# Shaping a minibinder for nucleoid-associated protein DRP44_00680

The starting design is a three-helix minibinder that lays its second and third helices against a largely helical, hydrophobic surface of DRP44_00680, a nucleoid-associated protein from a candidate division TA06 bacterium.

Target: MFDDIFKKAKEFKEKLDKMQQELENETFETIVGGGLIKIISNGKGDILSIDIDESLLSPDKKELLSGLIISGLQSSQEKVKHITEEKMKDLQINLPGFPFGYEHN

Starting binder: SKSREERELDRAEEEFKREFRRAEENGRLSPEQAEEAESLMRDLERLRRQGGFEPLARIYSLFASIFAKAND

The two are predicted to dock like this:
Amino acid sequence: MFDDIFKKAKEFKEKLDKMQQELENETFETIVGGGLIKIISNGKGDILSIDIDESLLSPDKKELLSGLIISGLQSSQEKVKHITEEKMKDLQINLPGFPFGYEHN
Amino acid sequence: SKSREERELDRAEEEFKREFRRAEENGRLSPEQAEEAESLMRDLERLRRQGGFEPLARIYSLFASIFAKAND
């Protein structure tokens, strides 16, 4: 009983590792402020670059710049959440011997 | 302040941990099996940081249910 459960857990863990490798290589762009801030992220949530328009690089733009960066990072995090959810849904569907969801028959 | 999805994840994780501890305390797990469950939990915790709370909660609940049945 427990041996079979742990065999399934090992198979699931292998699929998780593969999923995380795919997410690491899946990049996307987040744009805020009408193009003034562009953020490149990957599906694991790593921030790879932030491009800041020069019009934001003056002392009187400090609060605007900070607000746009926060907004961009929040938007990027929502995309990571969505991408992760979709990948995990696909993972659950493709697990041999596991029912969809936690319901059992 | 936690979202509903995050609270559901916390409950599912606690359910799994409870069933895992029950199996451990009853001597039902080899050292290798206990280590494998710990390794799985570390992977799920890393995944939690990516914000997929609802499907992660379903995964914890699935394993909790399977462990509960085996603990019967």

Every structure here is computed, and every effect on binding is judged from those models rather than measured. Each round makes a pair of swaps in the parent, the best binder so far.

## Helix 2 and the loop leading into it

Round 1 makes E36R and L44E in helix 2. Binder E36 rests on target F6, while L44 only grazes target F12 and L16. Is there any binding penalty?

Result: Yes, a large predicted penalty. No reliable pose emerges. Plausibly, E44 brings charge too near hydrophobic groups, or R36 is repelled by target K10 and K13.

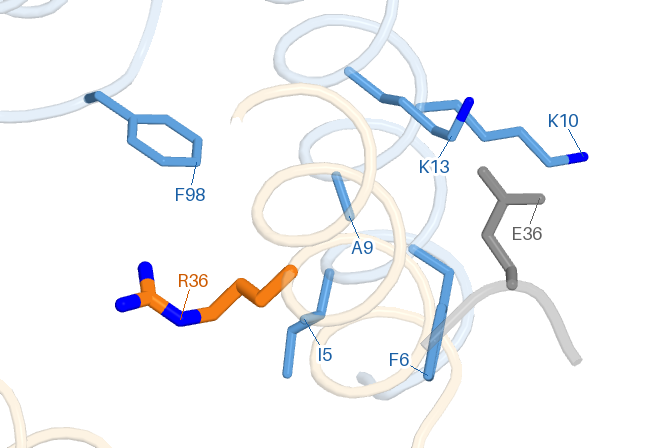
E36R, laid onto the parent's pose near target F6, A9, K10 and K13, with the old side chain gray, the new one orange and target residues blue. In every panel, a dashed line is a polar contact in that particular model; the discussion ignores those that don't recur across predictions.

Round 2 tries Q33A and S61H. Binder Q33 hydrogen-bonds to target D3 and touches F6; S61 has no steady partner. Does recognition of the target improve?

Result: No, predicted recognition worsens. A33 still touches target F6 but cannot make the hydrogen bond, and H61 finds no partner. Binder L29, A37 and F67 also leave F6, which may outweigh new contacts from E32 and S39.

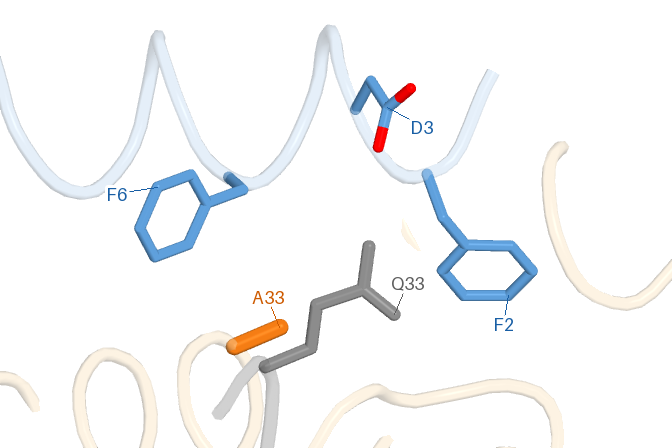
Q33A beside target F2, D3 and F6.

Round 3 brings L47I and I59F. Binder L47 lies against target L16, M19 and M88, and I59 against target F12 and Q92. Is this likely to harm binding?

Result: Yes, it is likely very harmful. The complex cannot be modelled with confidence. Both positions stay hydrophobic, so shape or bulk may be the difficulty.

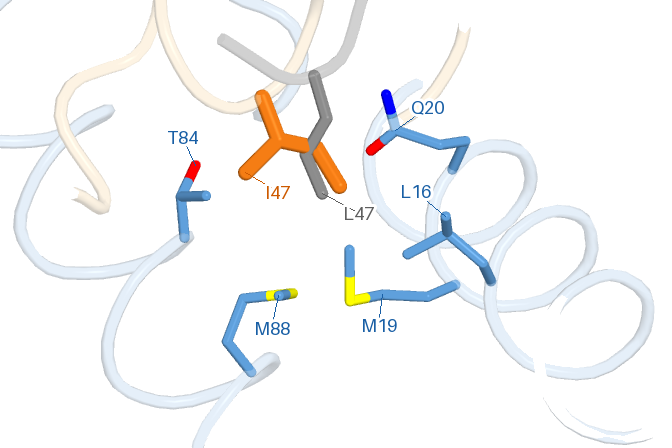
L47I near target L16, M19 and M88.

Round 4 pairs L29T with E36G. Binder L29, in the loop, covers target F2 and F6, and E36 also meets F6. Hypothetically, would binding be worse or better?

Result: Far worse, by prediction. There is no dependable pose to inspect. Threonine offers the rings less hydrophobic surface, and glycine may loosen helix 2.

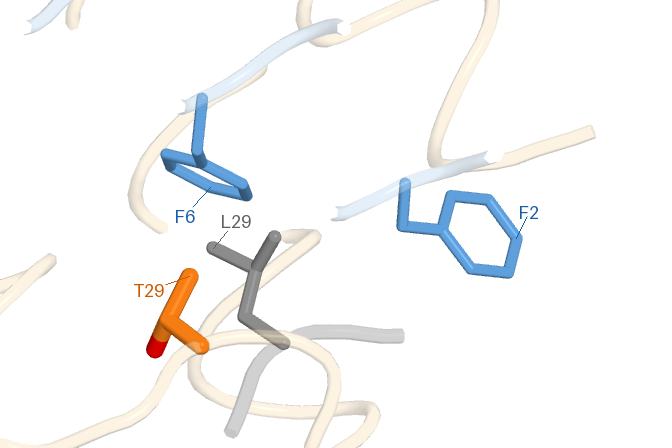
L29T beside target F2 and F6.

## Helices 2 and 3 and the turn between them

Round 5 introduces L47M and K69P. Binder L47 meets target L16, M19 and M88, whereas K69 in helix 3 makes no lasting contact. Is this variant a poorer binder than the parent?

Result: Yes, it is predicted to be much poorer. The model settles on no convincing arrangement. Proline may break helix 3, so we cannot pin the loss on methionine.

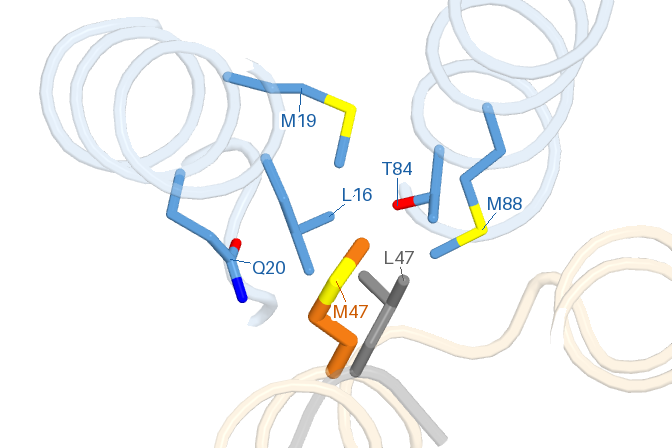
L47M near target L16, M19 and M88.

Round 6 makes E36L and G52V. Binder E36 touches target F6, and G52, in the turn, just brushes target T84, E85 and M88. Is there a cost to binding?

Result: None; the prediction is a gain, and this becomes the parent. L36 spreads across target F6, A9, K10 and K13, while V52 sits against target T84 and E85. Lysine's long carbon stem can partner a leucine. The added nonpolar packing seems to outweigh binder Q50's lost hydrogen bonds to target Q20 and T84.

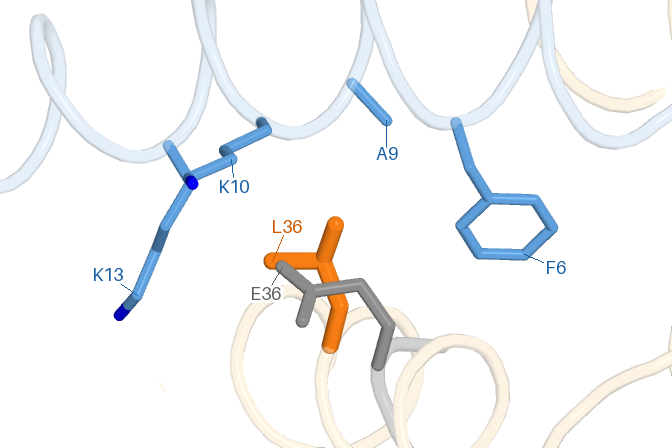
E36L among target F6, A9, K10 and K13.

Round 7 tries L40I and I59Q. Binder L40 and I59 both lean on target F12, and I59 also touches target Q92. Do these swaps confer better recognition?

Result: Yes, modelled recognition improves, and both are carried forward. I40 reaches target A9 and K13 as well as F12. Q59 touches target F12 and M88 and hydrogen-bonds to Q92. Glutamine may suit this border by packing with its stem and bonding with its tip, though either swap could supply the gain.

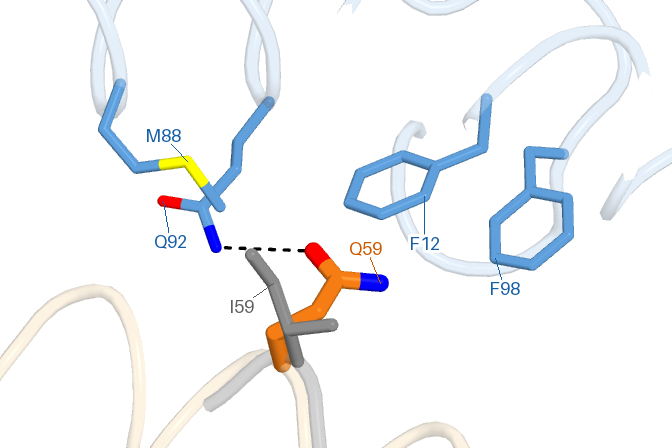
I59Q among target F12, M88, Q92 and F98.

Round 8 brings R28Y and V52Q. Binder R28 rests on target F2, and V52 on target T84 and E85. Should we expect harm to binding?

Result: Yes, harm is expected, so the parent stays. Y28 and Q52 keep those partners, and Q52 adds a hydrogen bond to the backbone of target K81. Binder P55 loses target K89 and Q59 loses M88, but the contacts give no clear explanation.

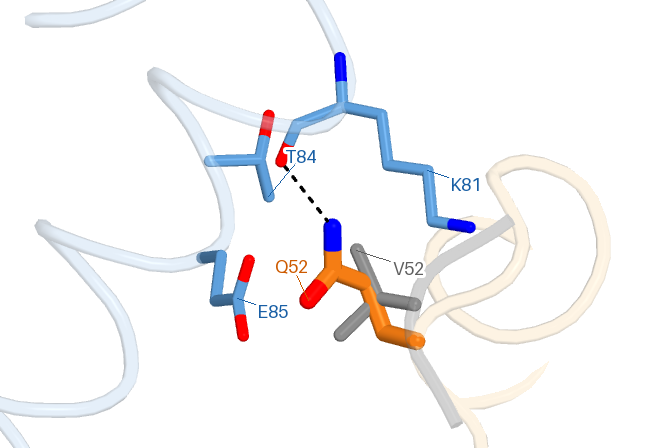
V52Q beside target K81, T84 and E85.

Round 9 pairs P55K with F63I in helix 3. Binder P55 nestles against target E85, M88 and K89, with a backbone hydrogen bond to Q92; F63 meets target F12 and F98. Would binding be weaker or stronger?

Result: Much weaker, in the model. K55 retains only target M88, and I63 only F12. Farther away, binder A23, R28 and L29 release target F2, suggesting that the disturbance spreads along the interface.

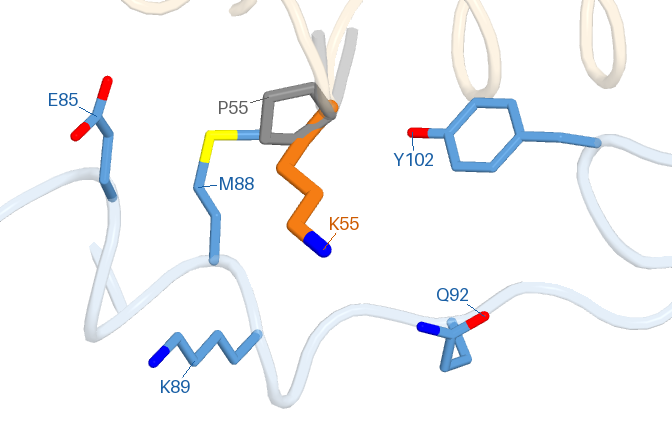
P55K near target E85, M88, K89 and Q92.

Round 10 introduces Q50V and I66K. Binder Q50 now hydrogen-bonds to the backbone of target K44, and I66 touches target I5, F98 and P99. Does this give a poorer binder than the parent?

Result: No, a better one is predicted, and it becomes the parent. V50 trades the hydrogen bond for packing against target V80 and T84. K66 keeps only target I5 and lies near the like charge of K8. Valine's fit is the easier explanation, but the swaps are never tested apart.

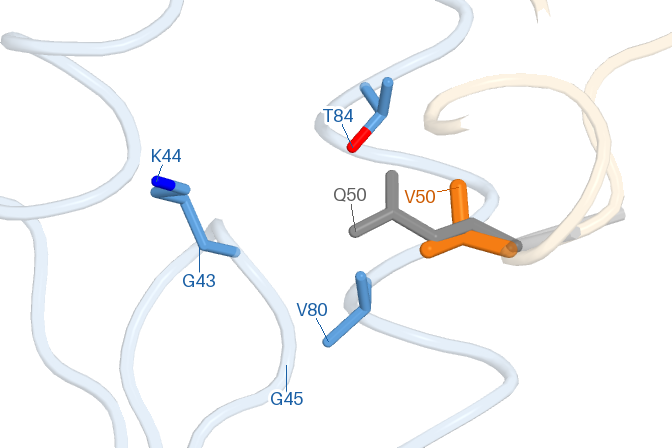
Q50V near target K44, V80 and T84.

## Around target F2, F6 and F12

Round 11 makes L36Y and F67Y. Binder L36 spans target F6, A9, K10 and K13, and F67 contacts target F2, I5 and F6. Does binding pay a penalty?

Result: Yes, a computed penalty. Y36 gives up target A9, while Y67, L29 and A37 all lose target F6. Larger, more polar side chains may fit this hydrophobic cluster less well.

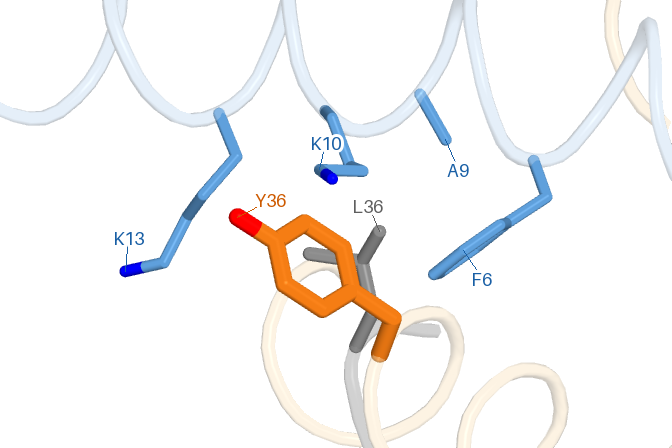
L36Y among target F6, A9, K10 and K13.

Round 12 tries Q59S and A70M. Binder Q59 touches target F12 and hydrogen-bonds to Q92; A70 sits on target F2. Is the target recognized any better?

Result: No, predicted recognition declines. S59 preserves the hydrogen bond but exchanges target F12 for F98. M70 reaches target F2 and F6, while binder A23, R28 and L29 lose F2. Methionine may be crowding its neighbors out.

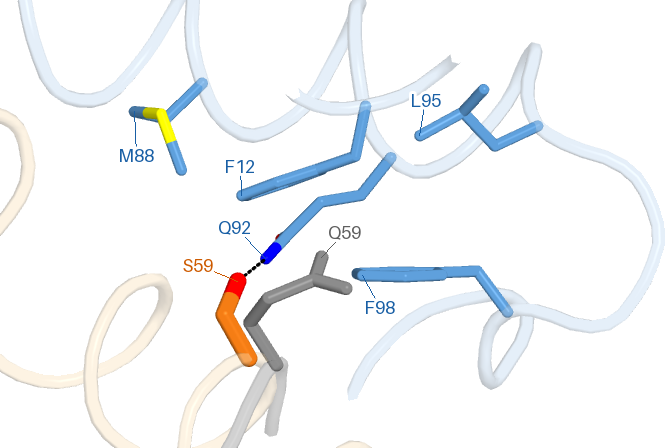
Q59S near target F12, Q92 and F98.

Round 13 brings L29I and F63Y. Binder L29 covers target F2 and F6, and F63 rests on target F12. Is harm to binding likely?

Result: No, the pair is likely neutral, and the parent is retained. I29 holds both rings, and Y63 moves from target F12 to A9. Binder L36 and A37 lose target F6 without evident cost, so not every lost contact matters.

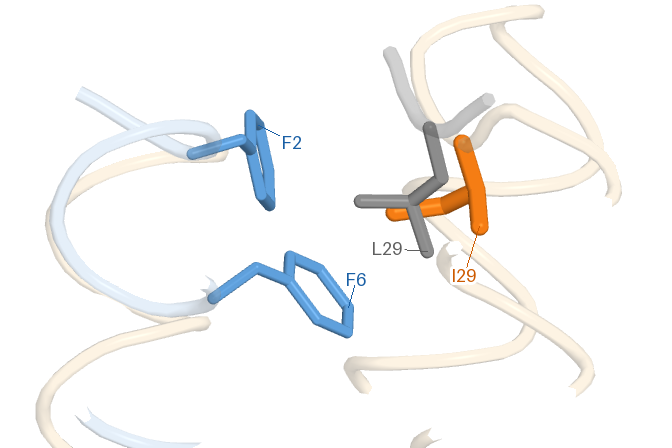
L29I beside target F2 and F6.

## The start of helix 3 and its neighbors

Round 14 pairs I40F with Q59Y. Binder I40 contacts target A9, F12 and K13, while Q59 meets target F12 and bonds to Q92. In principle, would binding suffer or benefit?

Result: It is predicted to suffer greatly. F40 keeps only target F12, and Y59 touches target F12 and M88. The hydrogen bonds from binder positions 59 and 55 to target Q92 both disappear. The new rings may be too bulky here, which would also fit round 3.

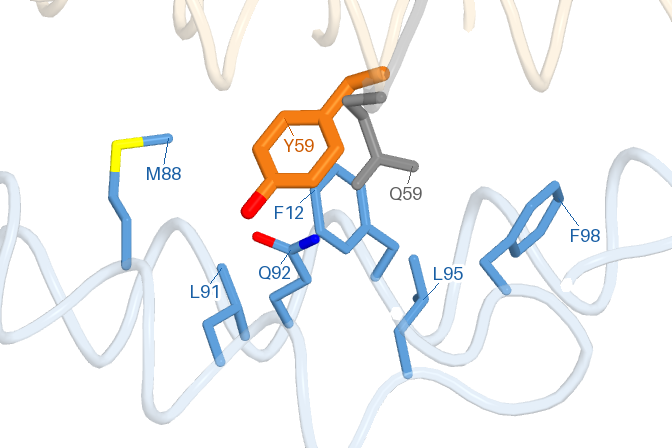
Q59Y near target F12, M88 and Q92.

Round 15 introduces R28G and P55R. Binder R28 leans on target F2; P55 fits against target E85, M88 and K89, its backbone bonded to Q92. Is the variant a weaker binder than the parent?

Result: Yes, far weaker by prediction. The pose shifts, G28 has no stable contact, and R55 merely skims target M88 and Q92. As in round 9, a long, positive side chain may be a poor substitute for proline's compact ring.

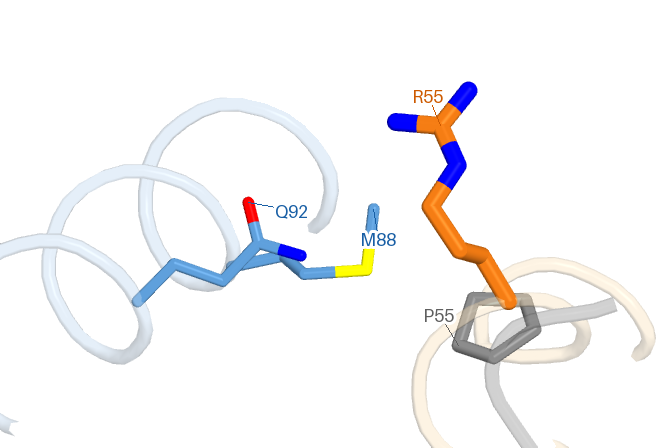
P55R near target M88 and Q92, with the old binder laid onto the new pose.

Round 16 makes I40L and P55Y. Binder I40 touches target A9, F12 and K13, and P55 has the same partners as before. Any penalty for binding?

Result: Yes, the model predicts one. L40 loses target A9. Y55 keeps target E85, M88 and K89 but not the backbone bond to Q92. That bond goes with every proline replacement tried, although each comes with a second swap.

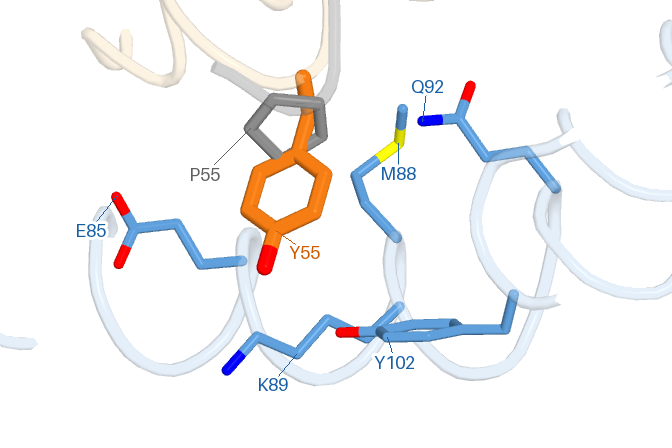
P55Y near target E85, M88, K89 and Q92.

## What this target wants

The best design is the round 10 variant, carrying E36L, L40I, Q50V, G52V, I59Q and I66K. Its modelled interface is confident, and it is predicted to bind far better than the start.

Final binder: SKSREERELDRAEEEFKREFRRAEENGRLSPEQAELAESIMRDLERLRRVGVFEPLARQYSLFASKFAKAND

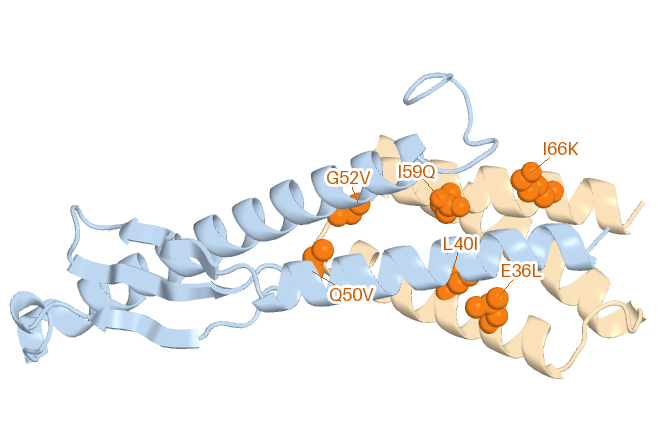
The final complex, with the target pale blue, the binder pale orange and side chains that differ from the start as orange spheres.

The predictions favor hydrophobic cover for target F2 and F6, from binder L29 and F67, with a small residue at 70 and Q33 bonding to target D3. Along target A9, F12 and K13 they favor medium aliphatic side chains, L36 and I40, with F63 also on F12 and D43 forming a salt bridge to K13. Binder L47 stays against target M19.

At the other end, they favor valines at binder 50 and 52 around target T84, proline at 55 against target M88, and glutamine at 59, with both 55 and 59 hydrogen-bonding to target Q92.

They argue against aromatic rings at binder 36, 40 and 59, replacing P55, placing charge at 44, and putting glycine or proline within the helices. Since all swaps come in pairs, each single-position preference remains an inference.